# Fitting a helical minibinder to an HxlR-type protein

A surface that mixes arginines, polar amides and exposed hydrophobic groups posed a chemical problem: a partner had to cover the nonpolar patches without stripping water from charges it could not compensate. Here that surface ran across the helices, strands and loops of an HTH hxlR-type domain-containing protein from Bacillota, and the partner was an 80-residue minibinder.

Target sequence: MEQYKRKEDCPLTFALTLIGSKWRLPIIWALWNGKILRYNELKRRIDGITNMVLSQSLREMENQGLILRKQYMEIPPRVEYSLTKDGEALIPSLESLAKWGKAMQNK

Starting binder sequence: SEEDDEEWYPDNLRVNIEWLLEDLEKLAKKSKSPLAKKLLKAIKRTRKKLKAGEDLKSVYLKAFKVGKKVMKMVEEEKNQ

All structures and the effect of every change were inferred from computed predictions, not measured. Each round altered the incumbent, the best binder up to that point.

## Round 1: p.Trp19Met

Binder Trp19, in helix 2, lay against target Ser55 and Arg59 and was changed to methionine. Relative to the starting design, this made the predicted interaction stronger, and the variant became the incumbent. Met19 rested against target Arg69, while binder Asn12 gained a hydrogen bond to target Tyr81. A slim, flexible chain probably fitted among the arginines more easily than a rigid indole.

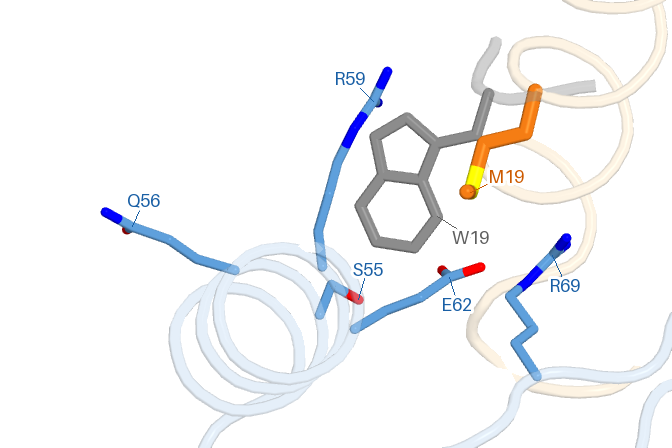
The p.Trp19Met site, with the old side chain gray, the new one orange, and target residues including Ser55, Arg59 and Arg69 blue. Here and below, any dashes link polar atoms that lie close in one sampled model; the discussion ignores those that don't recur across predictions.

## Round 2: p.Asn12Phe

Phenylalanine replaced binder Asn12, the helix 2 residue that touched target Tyr39 and hydrogen-bonded to Tyr81. Introducing it gave much looser predicted binding, and it was discarded. The ring reached target Tyr39 and Val79, but the hydrogen bond vanished, the binder moved, and its Asp11 lost target Tyr39, Asn40 and Lys43. The position apparently lacked room for a large nonpolar group.

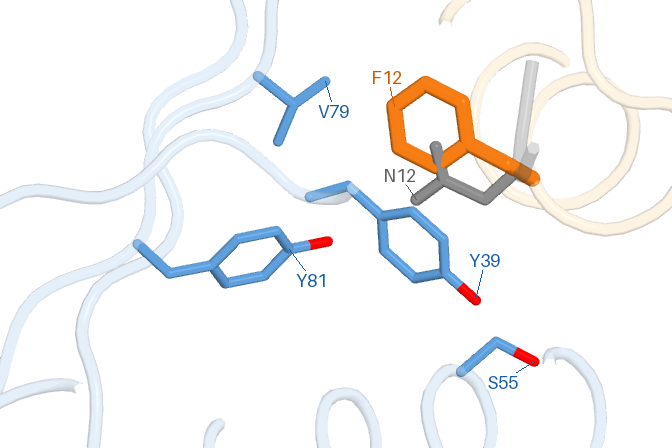
Binder p.Asn12Phe beside target Tyr39, Val79 and Tyr81.

## Round 3: p.Asp11Ser and p.Glu22Lys

Two acids in binder helix 2 became serine and lysine, respectively. Asp11 had touched target Tyr39 and Asn51, with a backbone hydrogen bond to Asn40 and a salt bridge to Lys43; Glu22 had paired with target Arg59. According to the prediction, the changes made the binder worse at holding the target, and neither was kept. Ser11 only grazed target Tyr39 and Asn51, and Lys22 found no lasting partner. Lost charge complementarity was the likely cause, although the two effects could not be separated.

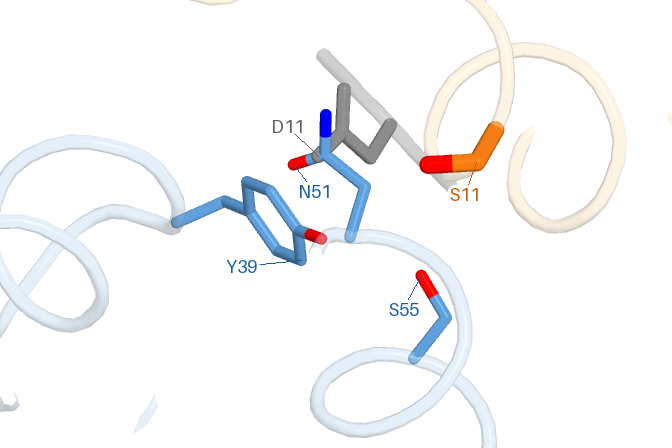
Binder p.Asp11Ser near target Tyr39, Asn51 and Ser55, with the old binder laid onto the new pose.

## Round 4: p.Asp4Glu

Binder Asp4, in helix 1, had no persistent contact with the target and was lengthened to glutamate. Relative to the incumbent, the modelled interaction was neither stronger nor weaker, so aspartate stayed. Glu4 was likewise unengaged, while binder Glu7 traded packing against target Arg38 for Pro76. An extra methylene outside the interface presumably mattered little.

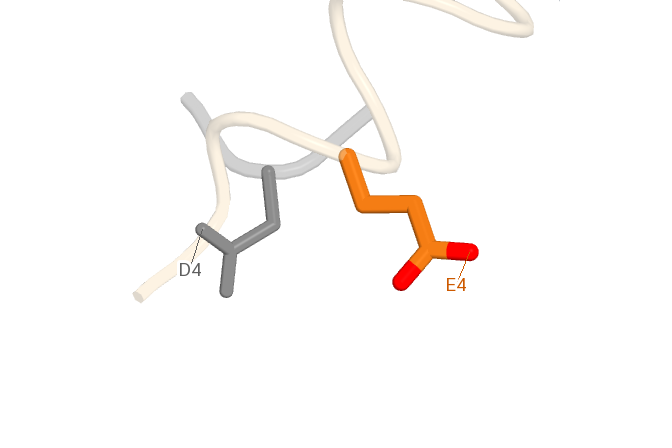
Binder p.Asp4Glu, with no target residue near enough to be drawn.

## Round 5: p.Trp8Leu and p.Phe64Leu

Leucine replaced two binder aromatics that met the same target loop: Trp8 in helix 1 had covered target Ile75, Pro76 and Pro77, and Phe64 in helix 4 had touched target Met73, Glu74 and Ile75. With both introduced, predicted binding was looser, and the incumbent stood.

Leu8 fell out of stable contact, whereas Leu64 still reached target Met73 and Ile75. The binder settled differently, gaining some packing but losing polar bonds from its Asp11 and Asn12. Removal of the broad indole was a plausible cause, though the pair did not isolate it.

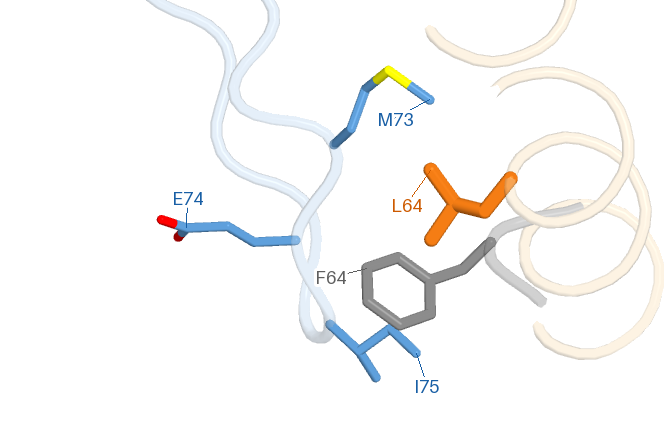
Binder p.Phe64Leu with target Met73, Glu74 and Ile75.

## Round 6: p.Leu61Ile

Binder Leu61, in helix 4, leaned on target Ile75 and was exchanged for isoleucine. By the prediction, this made the binder worse at holding the target, so leucine remained. Ile61 scarcely reached target Ile75, and binder Asn12 and Asn16 lost hydrogen bonds, although binder Asp23 gained a salt bridge to target Arg69. Branching closer to the backbone probably withdrew useful surface from the loop.

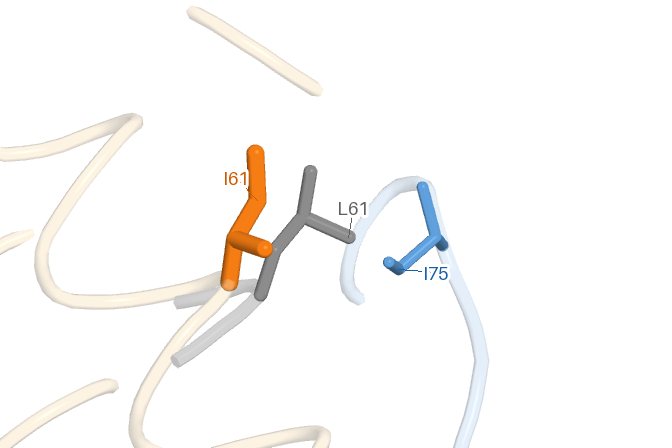
Binder p.Leu61Ile next to target Ile75.

## Round 7: p.Asp11Leu

Binder Asp11, with its links to target Tyr39, Asn40, Lys43 and Asn51, was now changed alone, to leucine. Compared with the incumbent, the predicted interaction was far weaker, and the change was dropped. Leu11 retained only target Asn51, and binder Asn12 lost its bond to target Tyr81. New salt bridges from binder Asp4 and Glu18 did not compensate, suggesting that this polar neighbourhood suited a carboxylate better than a hydrocarbon of similar shape.

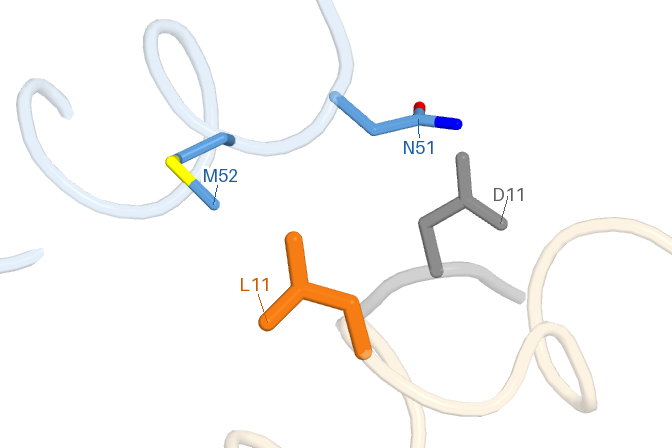
Binder p.Asp11Leu near target Asn51 and Met52, with the old binder laid onto the new pose.

## Round 8: p.Met19Phe

Binder Met19, which lay along target Arg69, became phenylalanine. Introducing the ring gave looser modelled binding, and methionine was retained. Phe19 touched both Arg59 and Arg69 of the target, so wider contact did not ensure a better fit. As with tryptophan, a rigid aromatic group seemed harder to accommodate here.

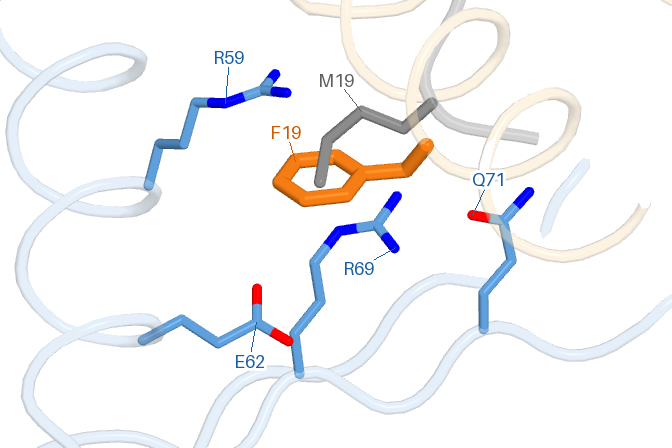
Binder p.Met19Phe among target Arg59, Glu62, Arg69 and Gln71.

## Round 9: p.Tyr60Ile

Isoleucine replaced binder Tyr60 in helix 4, which hydrogen-bonded to the backbone of target Glu74 and rested on Pro77. According to the prediction, the binder became much worse at holding the target, and the change was rejected. Ile60 still met target Pro77 but could not supply the hydrogen bond. The binder repositioned, forming backbone bonds to target Asn40 and Arg44 while its Trp8 left both loop prolines. Tyrosine probably helped keep the binder aligned with that loop.

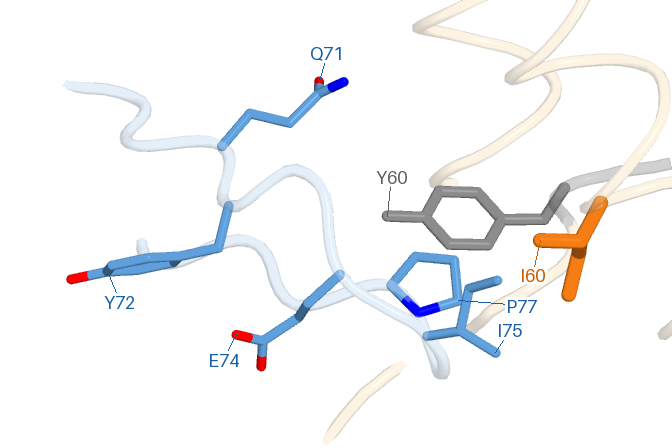
Binder p.Tyr60Ile with target Glu74, Ile75 and Pro77.

## Round 10: p.Tyr60Leu

The same binder tyrosine, partner to target Glu74 and Pro77, was changed to leucine. Relative to the incumbent, the computed interaction was far weaker, and Tyr60 stayed. No reliable arrangement of the complex emerged, so contacts could not explain the result. Both aliphatic replacements lacked the ring and the hydroxyl, and either might have mattered.

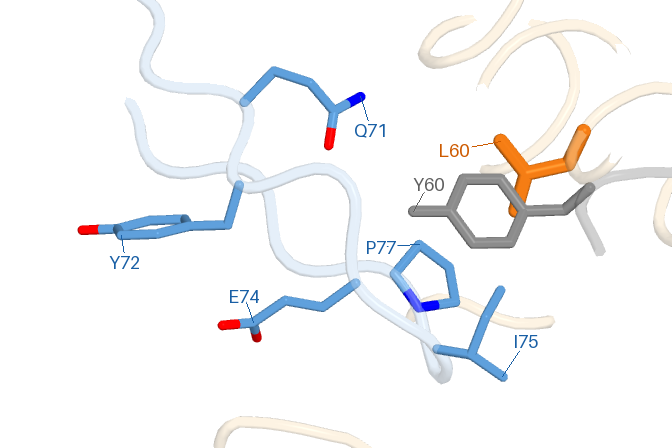
The p.Tyr60Leu site with target Glu74, Ile75 and Pro77.

## Round 11: p.Tyr9Ser and p.Val15Phe

Binder Tyr9, a loop residue that merely brushed target Asn40, became serine, while Val15 in helix 2, just within reach of target Ser55, became phenylalanine. Introducing the pair gave tighter predicted binding, and both entered the incumbent.

Ser9 hydrogen-bonded to target Asn40, and Phe15 spread across target Tyr39, Ser55 and Leu58. Binder Glu6 gained a backbone bond to target Asn40 as Asp11 lost its own, and binder Glu18 paired with target Arg59. The ring plausibly filled space that valine had left open, but this round alone could not assign the credit.

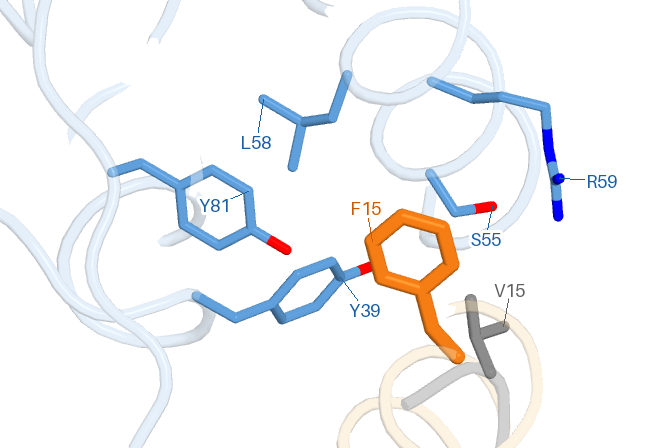
Binder p.Val15Phe among target Tyr39, Ser55, Leu58 and Tyr81.

## Round 12: p.Glu7Met

Binder Glu7, in helix 1, formed a salt bridge with target Arg38 and touched Pro77 before its change to methionine. The prediction had this binder worse at holding the target, so glutamate remained. Met7 lay against target Arg38, Pro77 and Arg78, but nonpolar contact with this basic patch apparently could not repay the lost ion pair.

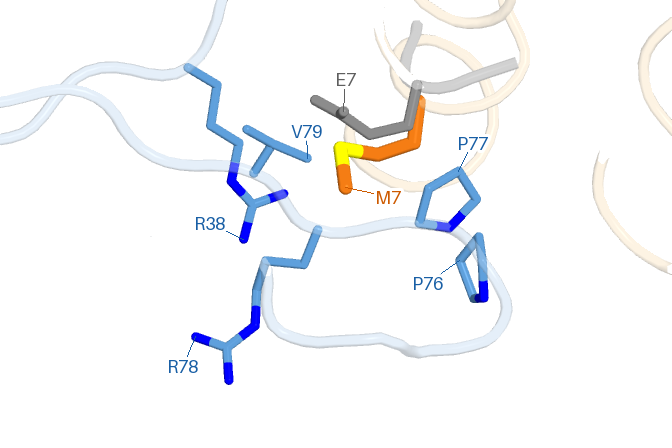
Binder p.Glu7Met beside target Arg38, Pro77 and Arg78.

## Round 13: p.Asn12Thr and p.Met19Leu

Binder Asn12, now touching only target Tyr39, became threonine, and binder Met19, against target Arg69, became leucine. Relative to the incumbent, the predicted interaction was neither stronger nor weaker, and the pair was not adopted. Thr12 kept target Tyr39 and hydrogen-bonded to Asn40, which binder Ser9 released; Leu19 met target Arg59 and Arg69. Each change preserved its residue's chemical class, which probably explained the tolerance, although opposing effects might have cancelled.

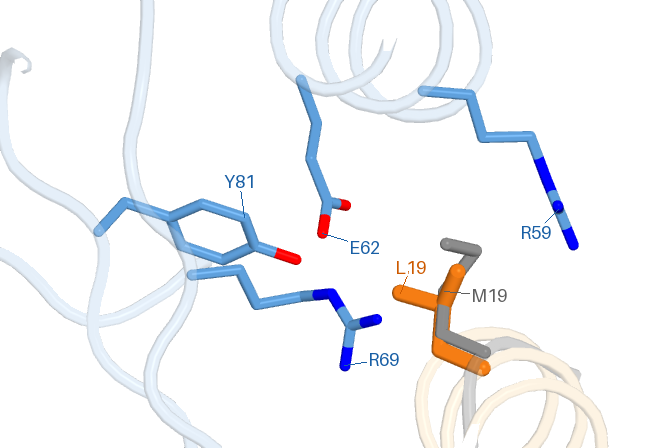
Binder p.Met19Leu with target Arg59, Glu62, Arg69 and Tyr81.

## Round 14: p.Asn16Leu and p.Asp23Asn

In binder helix 2, leucine replaced Asn16, which touched target Val79, and asparagine replaced Asp23, which formed a salt bridge with target Arg69. Together they gave much looser predicted binding and were discarded. Leu16 contacted target Pro77 and Val79, but Asn23 only skimmed target Arg69 and Gln71, and binder Phe15 lost target Tyr39. The missing charge, disturbed packing of the neighbouring ring, or both could have been responsible.

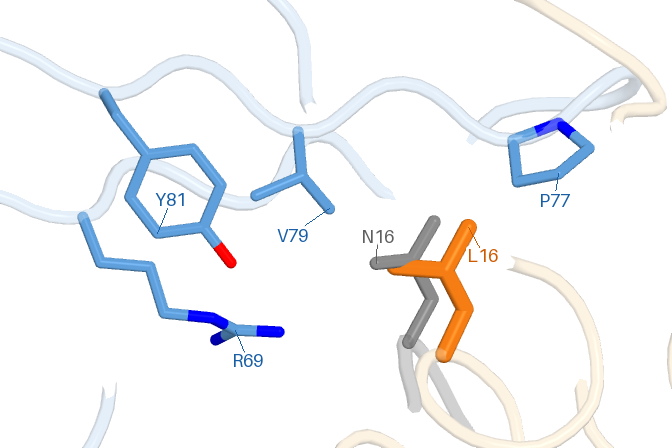
Binder p.Asn16Leu near target Arg69, Pro77, Val79 and Tyr81.

## Round 15: p.Asn12Asp and p.Phe15Val

Binder Asn12, beside target Tyr39, became aspartate, and binder Phe15, spanning target Tyr39, Ser55 and Leu58, reverted to valine. According to the prediction, the binder became far worse at holding the target, and the incumbent stood. Asp12 touched target Asn40 instead, Val15 fell short of target Leu58, and binder Glu6 lost its backbone bond to target Asn40. Removing the ring probably hurt, but the added charge might have contributed.

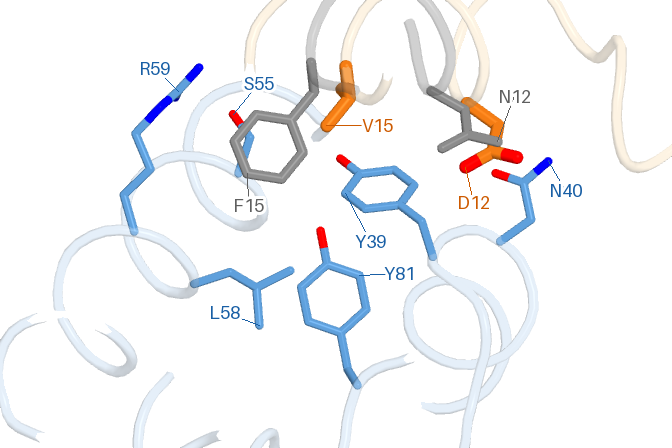
Binder p.Phe15Val and p.Asn12Asp with target Tyr39, Asn40, Ser55 and Leu58.

## Round 16: p.Phe15Leu

Binder Phe15, seated against target Tyr39, Ser55 and Leu58, was changed alone, to leucine. Compared with the incumbent, the modelled interaction was much weaker, and phenylalanine was kept. Leu15 reached only target Ser55, and binder Ser9 lost its hydrogen bond to target Asn40. Hydrophobicity alone seemed insufficient: the patch appeared to need the ring's reach and flat face.

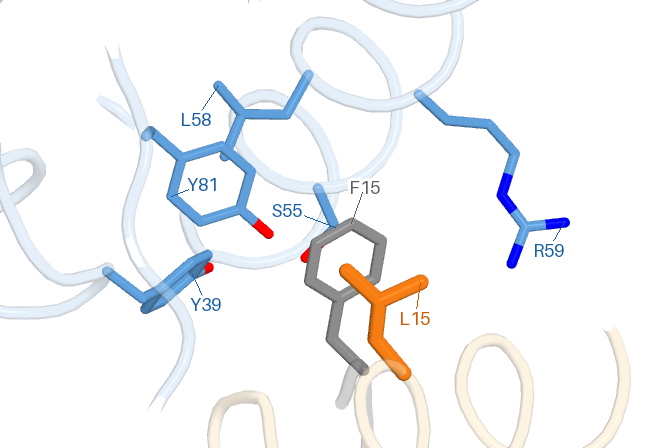
Binder p.Phe15Leu facing target Tyr39, Ser55 and Leu58.

## Round 17: p.Phe64Val

Binder Phe64, lying across target Met73, Glu74 and Ile75, was changed to valine. Introducing it gave tighter predicted binding, and the variant became the incumbent. Val64 touched only target Met73, so the contacts did not explain the gain. A smaller side chain might have eased crowding at the loop; if so, the loss in round 5 more likely arose at binder position 8.

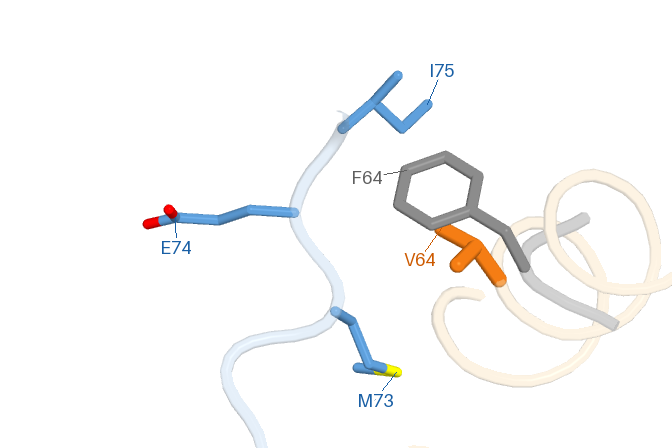
Binder p.Phe64Val beside target Met73, Glu74 and Ile75.

## The final design: p.Tyr9Ser, p.Val15Phe, p.Trp19Met and p.Phe64Val

The last incumbent was the best overall. Its interface was modelled with confidence, and its predicted binding was far better than that of the starting design.

Final binder sequence: SEEDDEEWSPDNLRFNIEMLLEDLEKLAKKSKSPLAKKLLKAIKRTRKKLKAGEDLKSVYLKAVKVGKKVMKMVEEEKNQ

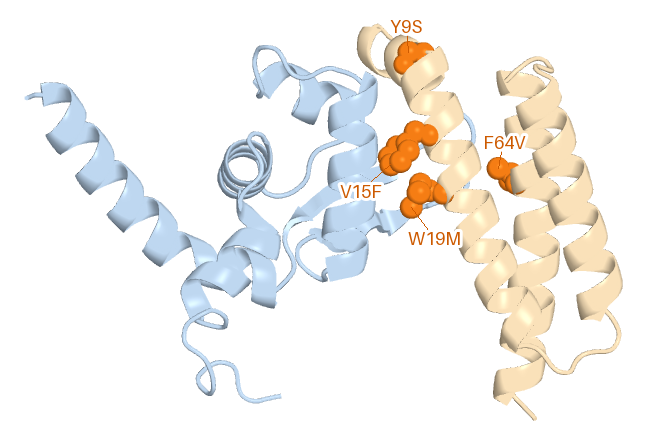
The whole final complex, with the target pale blue, the binder pale orange, and side chains that differ from the start as orange spheres.

## What the target asked of a binder

Along binder helix 2, the predictions favored phenylalanine at position 15, against target Tyr39, Ser55 and Leu58, and a flexible, nonaromatic chain at 19, beside target Arg59 and Arg69. Binder position 12 appeared to suit a small, neutral, polar residue.

At the target loop from Met73 to Pro77, they favored binder Tyr60 with its hydrogen bond to the backbone, leucine over isoleucine at 61, and valine over phenylalanine at 64. Binder Trp8 probably also carried this contact, though it was never changed alone, and the separate value of binder Ser9 remained unknown.

Around these patches, the favored binder kept Asp11 by target Asn51 and set acids against target arginines: Glu6 with Arg44, Glu7 with Arg38, Glu18 and Glu22 with Arg59, and Asp23 with Arg69. Of these, only Glu7 and Asp11 were tested singly. The predictions argued against making either hydrophobic, against aromatic rings at binder positions 12 and 19, and against aliphatic replacements for binder Phe15 and Tyr60.